# Nanobody mutations against a BclA C-terminal domain-containing protein

The target was a bacterial BclA C-terminal domain-containing protein.

Target sequence, possibly a single domain: MRNLVLSIGFFSALTLNAQVGINTITPKASLDINKSVNTTSAEGFLTVRITGTDLAAKDNLYGADQNSTVVYATSAPGTPTTKTSNITSPGFYYYKNSISKWVGLTMPKFFYMPSILFDTTTLGAGTKDLYQLYLTQFSTPAVSSTGSAGKIPVLERGDLEYYVTYLDSTVFTGVTINASGVMNYTVSSNATEASFMNIVFVVK

Starting nanobody, numbered sequentially rather than by an antibody scheme: EVQLVESGGGLVQAGGSLRLSCVASGITKPFNNAAWYRQPPGNERDWVATILSDKTDYADSVKGRFTVSRDNAKNTLYLQMNSLEPEDTATYYCWDGLRDIWGQGTLVTVSS

Structure prediction before any mutation:
């Protein structure tokens, strides 16, 4: 008669957290990236870089489960699809499933130029450097609120596009704006009522 | 009356240098925000250089060749133009940003 003895070991189940730490052993989120101690390494994370054409070819792969996906689109698609129709320039985009489109992470930036005076009492050629007039007004505000820094942020001349969205064409003719923001025009008649231009700057 | 008067223009050979001056009268503390422009024959006036307080900026076509400066004691704005090219031929205008006023212009002709 043979006696069989069974040893029962205690088996502890280990649970693993699927967290990723880069330069940290105590990640504080699912992905936590600390600065490298290596002074010769670049810092940050690179998002996927993909052309708009390649992204459009992958349209069927993006649905509810891909909502909030971030990419860097390196170019607009050659033939835009409904999903890629907002990709008009290189930049960061996220997939917004509620409208089934890629959406820029930053809104297009534009603003009205500050008010400037045009002398319409004298006919003939005139010049306004729209950027310099903006820069002058924003750099030397006439009044600042109590406790303010007294300094308005300004953009660089080359970072802006310049538009006249309205003018009185009976008063102003031959209106051009070059890439530097210099507007040249002709006053062709005296204004008999308030006459104006609307000028908009677009951040590139 | 408020006036800006440019001087120092003239005929110069390619590779040469000129210094333009712009003297302000009838205003106090001119040229804190100031700029130079040029109008080539048959073309529109365009931006050349800016001085804002002590910061300067230049059009790409003149960067490294032109230097804007001012002398507050003389109420004078300067444009030092070096390594001149025939494409620099233009009437040069100074501008004061506080009052949005222009000088009458000084002609620079660069011969090849």
């Amino acid at each position: 008669m043979r006696n069989l003895v069974l040893s029962i070991g205690f088996f502890s189940a280990l649970t693993l957290n699927a967290q990723v730490g880069i330069n940290t052993i105590t990640p504080k989120a699912s992905l936590d990236i600390n600065k490298s101690v290596n002074t010769t390494s670049a810092e940050g994370f690179l998002t996927v870089r993909i052309t708009g054409t390649d992204l459009a070819a992958k349209d069927n792969l993006y649905g509810a489960d891909q909502n909030s996906t971030v990419v860097y689109a390196t170019s607009a698609p050659g033939t835009p699809t409904t999903k890629t129709s907002n990709i008009t320039s290189p930049g960061f985009y996220y997939y917004k499933n509620s409208i089934s489109k890629w959406v820029g992470l930053t809104m297009p930036k534009f603003f009205y130029m500050p008010s400037i005076l045009f002398d319409t009492t004298t006919l003939g050629a005139g010049t306004k450097d729209l950027y310099q007039l903006y820069l002058t007004q924003f750099s030397t505000p006439a009044v600042s609120s109590t406790g303010s820094a007294g300094k308005i942020p300004v953009l660089e001349r080359g970072d802006l596009e310049y538009y006249v969205t309205y003018l009185d064409s009976t008063v102003f003719t031959g209106v051009t704006i070059n890439a530097s923001g210099v507007m040249n025009y002709t006053v062709s008649s005296n204004a008999t009522e308030a006459s104006f231009m609307n000028i908009v700057f677009v951040v590139k | 009356e408020v006036q800006l008067v440019e001087s120092g223009g003239g005929l110069v050979q390619a590779g040469g240098s000129l210094r333009l001056s712009c003297v302000a009268s009838g205003i106090t503390k001119p040229f804190n925000n100031a700029a130079w422009y040029r109008q080539p024959p048959g073309n529109e006036r365009d931006w050349v250089a800016t001085i804002l307080s002590d910061k300067t900026d230049y059009a790409d076509s003149v960067k490294g060749r032109f230097t804007v400066s001012r002398d507050n004691a003389k109420n004078t704005l300067y444009l030092q133009m070096n390594s001149l090219e025939p494409e620099d031929t233009a009437t040069y205008y100074c501008w004061d940003g506080l009052r949005d006023i222009w000088g009458q212009g000084t002609l620079v002709t660069v011969s090849s």

All structures and binding effects described here were computed, and it would take experiments to confirm them.

Design 1. N33R was predicted to diminish binding sharply relative to the starting nanobody. N33, in CDR1, had only grazed target T136 and T140, and with arginine there the complex could not be modelled reliably. A long, charged side chain may have been hard to fit against this helical part of the target.

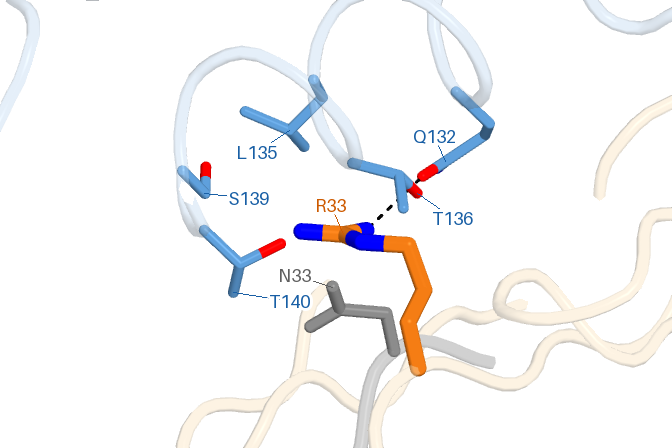
Binder mutation N33R near target Q132, L135, T136, S139 and T140, with the old side chain gray, the new one orange and target residues blue. Throughout, dashed lines are the polar contacts of just the one model drawn; a bond that most other predictions lack is treated as absent in the text.

Design 2. N33H+D100G, also made from the starting nanobody, was predicted to diminish binding. H33 rested against target T136 and T140, which asparagine had hardly reached. In CDR3, however, glycine gave up the salt bridge from D100 to target K128 and its packing against target L133. The added contact in CDR1 apparently could not cover that loss.

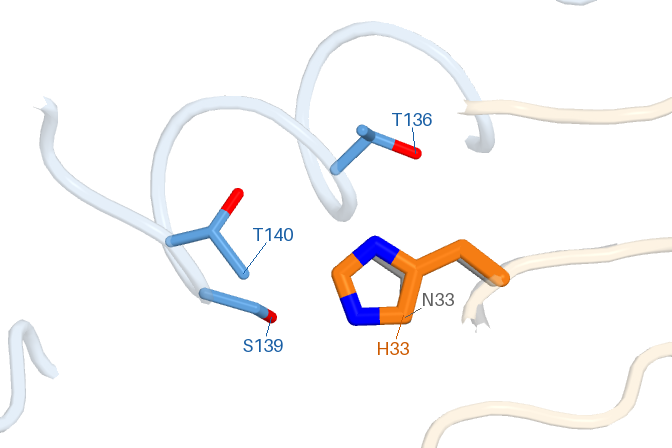
Binder mutation N33H beside target T136, S139 and T140.

Design 3. D100G alone diminished predicted binding greatly, and the starting nanobody remained the best design so far. No dependable binding arrangement emerged. Glycine removed the carboxylate that had paired with target K128 and may also have loosened CDR3. The milder loss in design 2 suggested that H33 had partly compensated there.

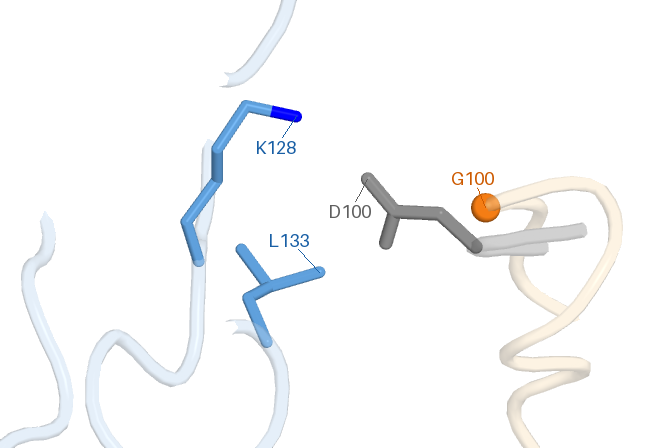
Binder mutation D100G with target K128 and L133.

Design 4. A35Y was predicted to diminish binding severely and was dropped. The small CDR1 alanine had made only glancing contact with target Q132, and the variant's placement on the target was uncertain. There may have been no room for an aromatic ring, since a residue with little contact does not necessarily have empty space beside it.

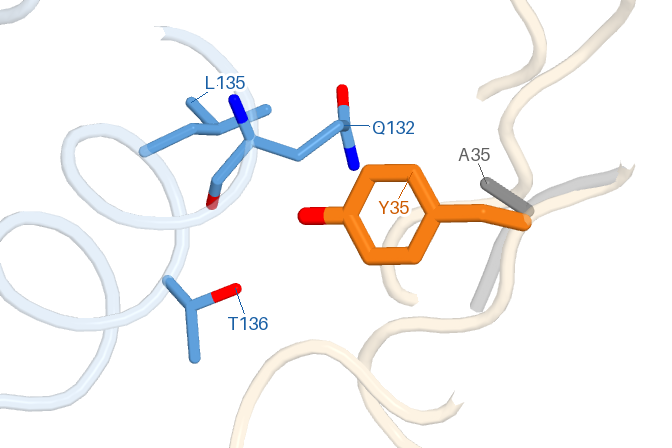
Binder mutation A35Y, overlaid on the earlier design's pose, near target Q132, L135 and T136.

Design 5. With L52F, predicted binding was again greatly diminished. L52 in CDR2 had made a hydrophobic contact with target L135, whereas the phenylalanine variant gave no trustworthy complex. Both side chains are nonpolar, so the likely difficulty was the size or shape of the flat ring compared with the branched leucine, which was retained.

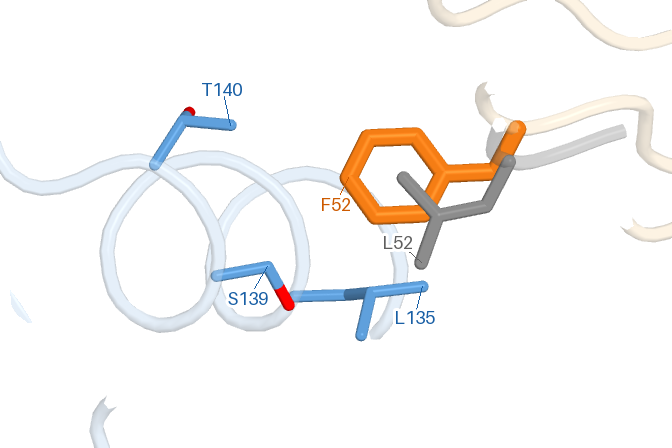
Binder mutation L52F alongside target L135, S139 and T140.

Design 6. W95Y+G97R, both in CDR3, was predicted to diminish binding steeply. W95 had lain against target Q132 and L133, while G97 had just brushed target T136. The new contacts could not be established. Shrinking the aromatic surface or adding a bulky positive charge could each have hurt, but neither mutation was tested alone, and neither was kept.

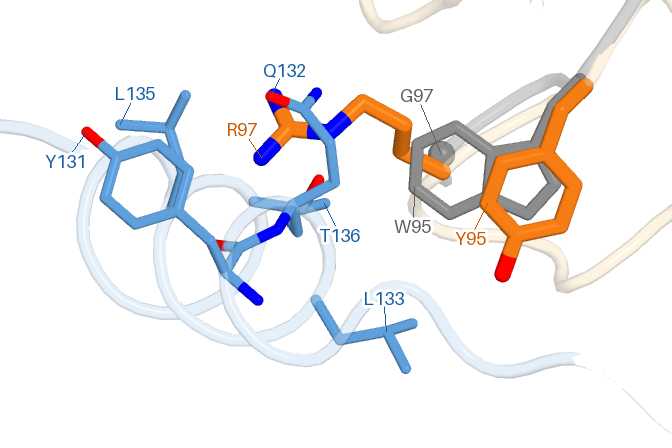
Binder mutations W95Y+G97R, overlaid on the earlier design's pose, with target Y131, Q132, L133, L135 and T136.

Design 7. T50K+G97T was predicted to diminish binding by a wide margin. T50 in CDR2 had hydrogen-bonded to target Q132 and packed against it, and G97 had sat at the edge of target T136. The variant had no reliable position on the target. Lysine may have been too long, or threonine may have restricted the CDR3 backbone, and the effects could not be separated.

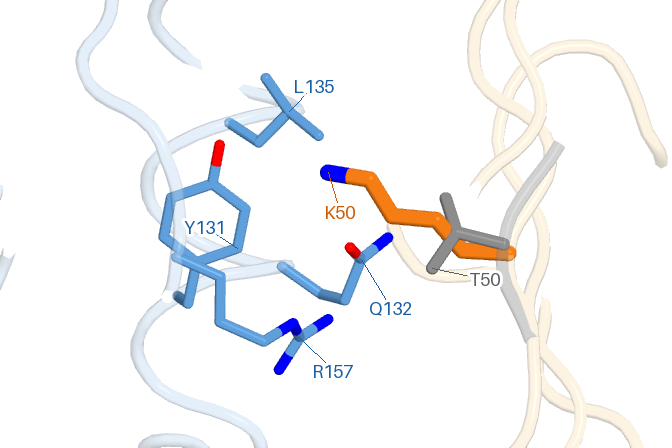
Binder mutation T50K, overlaid on the earlier design's pose, near target Y131, Q132, L135 and R157.

Design 8. T50S was predicted to boost binding and became the best design so far. Serine lost the threonine's hydrogen bond to target Q132 and only skimmed Q132 and R157. Meanwhile, binder N33 gained hydrogen bonds to target Q132 and T136. Removing a methyl group from CDR2 may have let CDR1 settle against the helix, so that the benefit appeared away from the mutated residue.

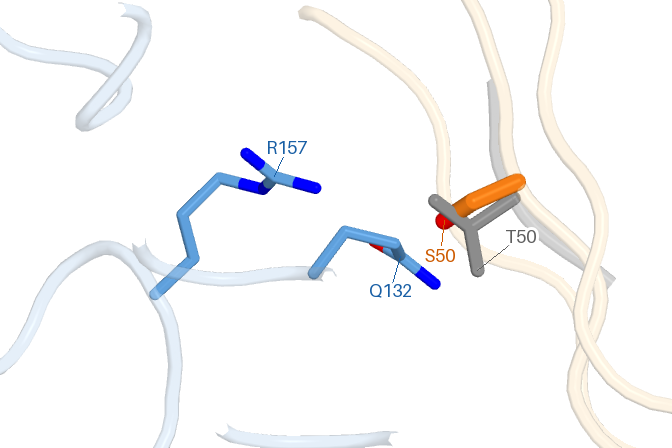
Binder mutation T50S with target Q132 and R157.

Design 9. Adding N33S+G97Y was predicted to boost binding further, and both mutations were carried forward with T50S as the best design so far. S33 preserved the hydrogen bonds to target Q132 and T136 and the packing against T136. Y97 lay against target L133 and T136, a surface that glycine had left almost unused.

Elsewhere, binder S50 gained a hydrogen bond to target Q132. In the framework, Y37 gained contact with target V182, and W102 formed a hydrogen bond to the backbone of target T127. The ring's added packing was a plausible contributor, but the gain could be credited only to the pair.

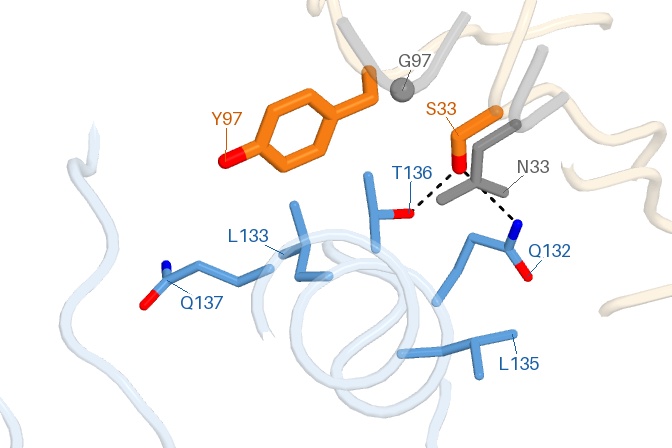
Binder mutations N33S+G97Y near target Q132, L133, L135, T136 and Q137.

Design 10. S50I+Y97L greatly diminished predicted binding relative to design 9. It removed the hydroxyl that had bonded to target Q132 and the ring that had covered target L133 and T136, and no credible complex was obtained. Isoleucine may have crowded position 50 and leucine may have fitted the helix less well, although their shares of the loss were unknown.

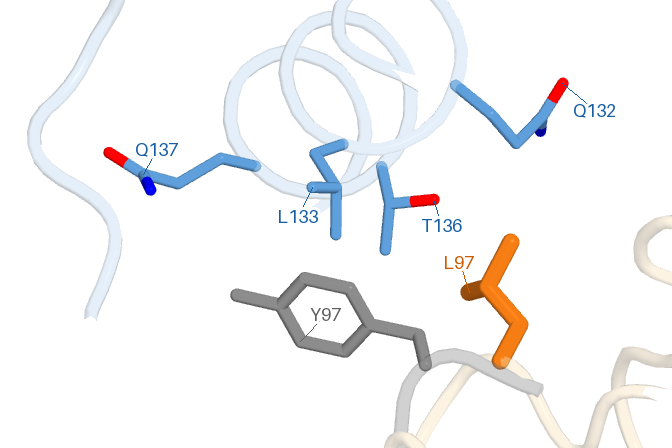
Binder mutation Y97L beside target Q132, L133, T136 and Q137.

Design 11. S50T, a return to the original residue, was predicted to diminish binding sharply. Threonine lost the serine's hydrogen bond and only grazed target Q132 and R157, while binder S33 lost its hydrogen bonds to target Q132 and T136 and its packing on T136. New contacts from binder D46 to target S180 and from binder W95 to target K128 and D129 did not compensate. Together with design 8, this suggested that the extra methyl group kept CDR1 off the helix.

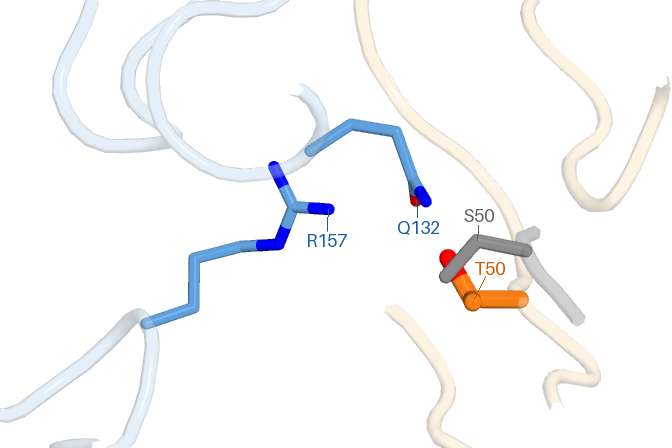
Binder mutation S50T with target Q132 and R157.

Design 12. I51T+Y97S was predicted to diminish binding, leaving design 9 in place. I51 in CDR2 had lightly touched target Q132, and T51 made no consistent contact. S97 hydrogen-bonded to target T136 but gave up the tyrosine's packing there and on target L133. Binder W95 gained contact with target K128 and D129, but binder S50 lost its bond to target Q132, and framework E44 lost its packing on target T176 and its bond to N184. Either mutation could have caused these shifts.

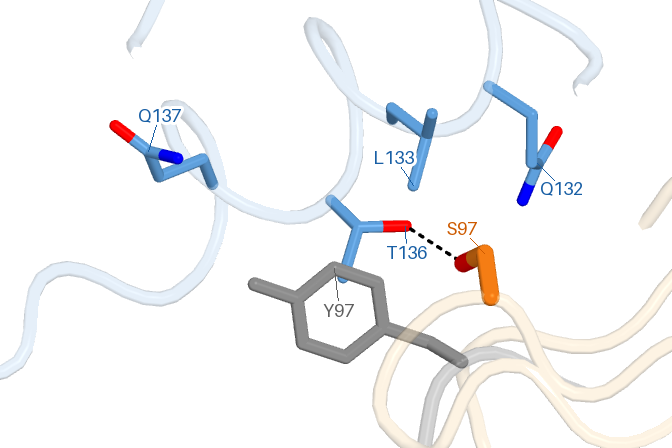
Binder mutation Y97S near target Q132, L133, T136 and Q137.

Design 13. A34H diminished predicted binding and was not kept. Alanine and histidine at this CDR1 position both made only marginal contact with target Q132. The neighbouring binder S33, however, lost its hydrogen bonds to target Q132 and T136 and its packing on T136, even as binder W95 gained contact with target K128 and D129. The larger side chain probably acted indirectly, by displacing the loop.

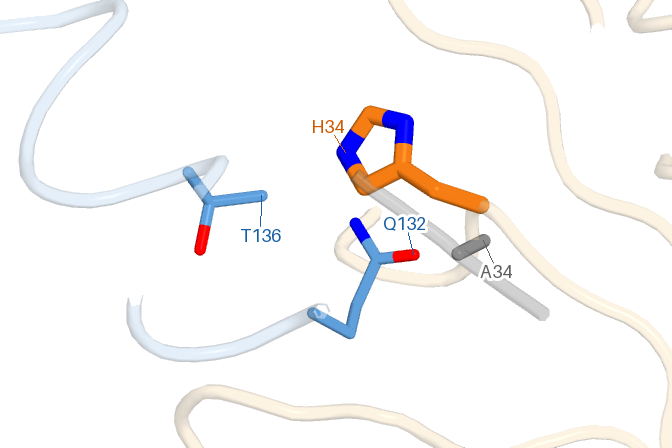
Binder mutation A34H alongside target Q132 and T136.

Design 14. S33I was predicted to diminish binding severely. Serine had hydrogen-bonded to target Q132 and T136, whereas isoleucine, with no polar group to offer, made no lasting contact. Binder Y97 also lost target L133, and binder Y37 lost target V182. Binder W95 gained packing on target K128 and D129, and binder D57 no longer sat near the like-charged target E156, but these changes evidently fell short of replacing what serine had supported.

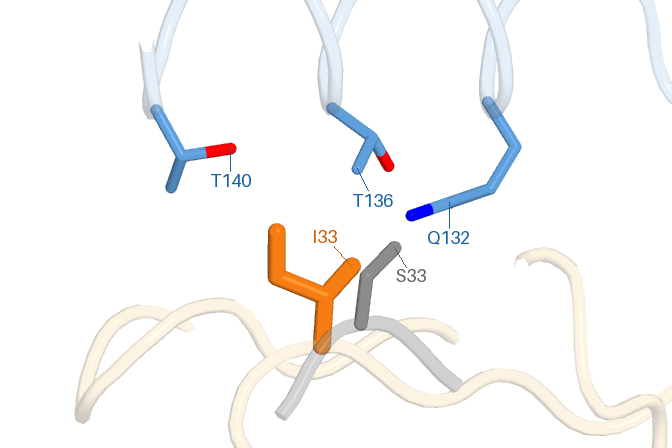
Binder mutation S33I with target Q132, T136 and T140.

Design 15. Y97H was predicted to diminish binding greatly compared with design 9. Histidine scarcely reached target L133 and T136, where tyrosine had packed. Binder W102 lost its hydrogen bond to the backbone of target T127, although binder W95 gained contact with target D129. This single mutation supported a role for Y97 itself, and suggested that a smaller, more polar ring could not cover the same patch.

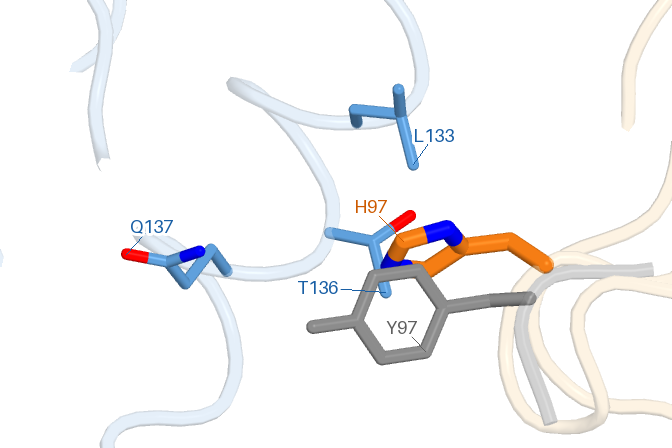
Binder mutation Y97H beside target L133, T136 and Q137.

Design 16. D100L diminished predicted binding steeply and was discarded. D100 had formed a salt bridge with target K128, and the leucine variant could not be placed reliably. Since both flexible glycine and the roughly aspartate-sized leucine had fared badly, loss of the negative charge was the simplest shared explanation.

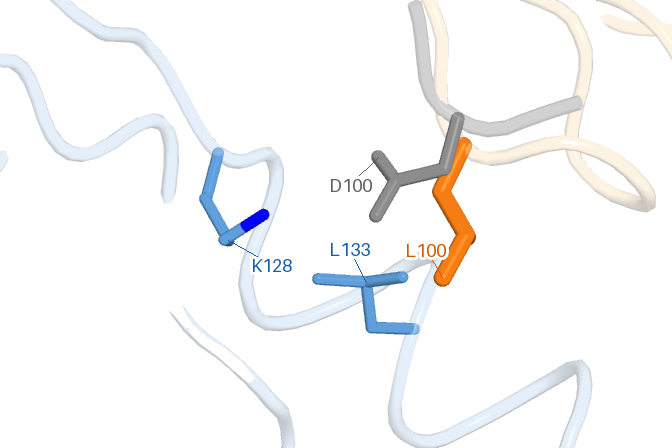
Binder mutation D100L with target K128 and L133.

Design 17. S50Y was predicted to diminish binding by a large margin. Tyrosine packed against target Q132 and L135 in place of the serine's hydrogen bond to Q132. In the framework, Y37 lost its packing on target V182 and E44 its packing on target T176. The ring may have made its local contacts at the cost of shifting the nanobody away from the target's strands.

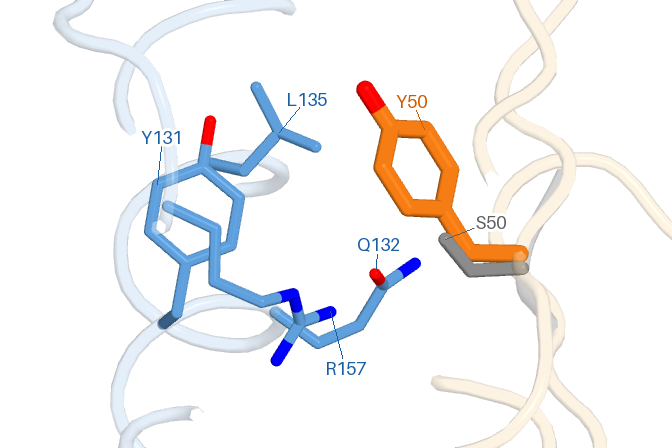
Binder mutation S50Y near target Y131, Q132, L135 and R157.

Design 18. S50D was predicted to diminish binding sharply and was not adopted. Serine had hydrogen-bonded to target Q132, but the aspartate complex was too uncertain for contacts to explain the result. Although target R157 lay nearby, burying a carboxylate in a tight site may have cost more than any charge attraction returned.

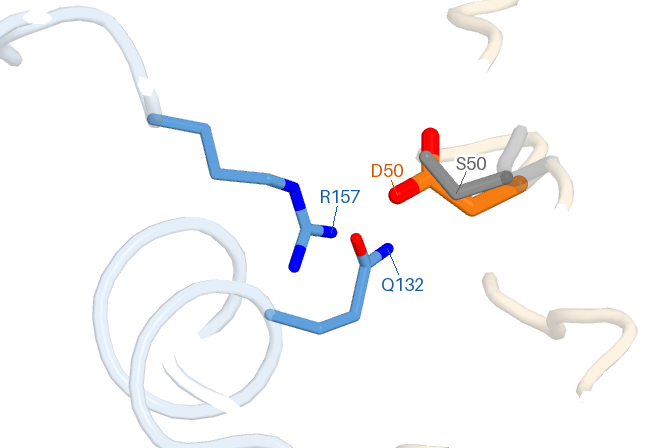
Binder mutation S50D, overlaid on the earlier design's pose, with target Q132 and R157.

The best design overall was design 9, carrying N33S+T50S+G97Y. It was predicted to bind much better than the starting nanobody, and its interface was modelled with confidence.

Final sequence: EVQLVESGGGLVQAGGSLRLSCVASGITKPFNSAAWYRQPPGNERDWVASILSDKTDYADSVKGRFTVSRDNAKNTLYLQMNSLEPEDTATYYCWDYLRDIWGQGTLVTVSS

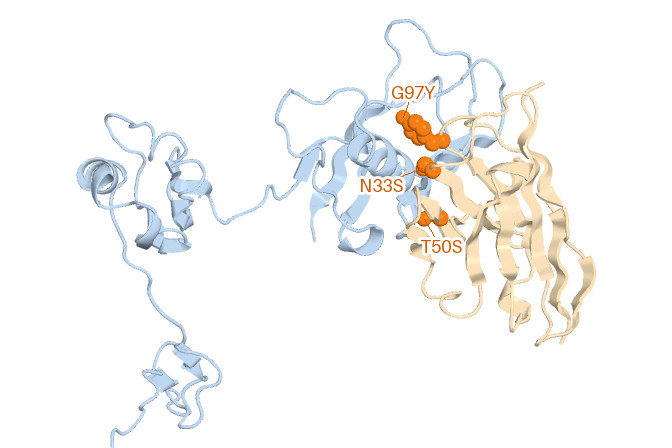
The whole final complex, with the target pale blue, the binder pale orange and the side chains that differ from the start as orange spheres.

The predictions favored a binder that met the target's helix at Q132 and T136 with small polar side chains. Serine at binder positions 33 and 50 supplied the hydrogen bonds, and position 50 was especially sensitive, with even threonine disfavored. Around these, the preferred design packed larger side chains against the helix: Y97 on target L133 and T136, W95 on target Q132 and L133, and L52 on target L135. Aspartate was favored at binder position 100, opposite target K128.

The framework carried much of the remaining interface, largely along the target's strands. Binder Y37 met target D129 and V182, binder E44 and D46 hydrogen-bonded to target T176, N184 and N178, binder R45 and W102 lay against target T127, and binder W47 against target R157 and S180. None of these was mutated, nor was binder D57 near target E156, so their preferences remained untested.

The predictions argued against bulky residues at binder positions 34, 35 and 50, aspartate at 50, arginine or isoleucine at 33, phenylalanine at 52, histidine in place of Y97, and removal of the charge at 100. They also favored judging a mutation across the whole interface, because new contacts in one place often came with losses in another.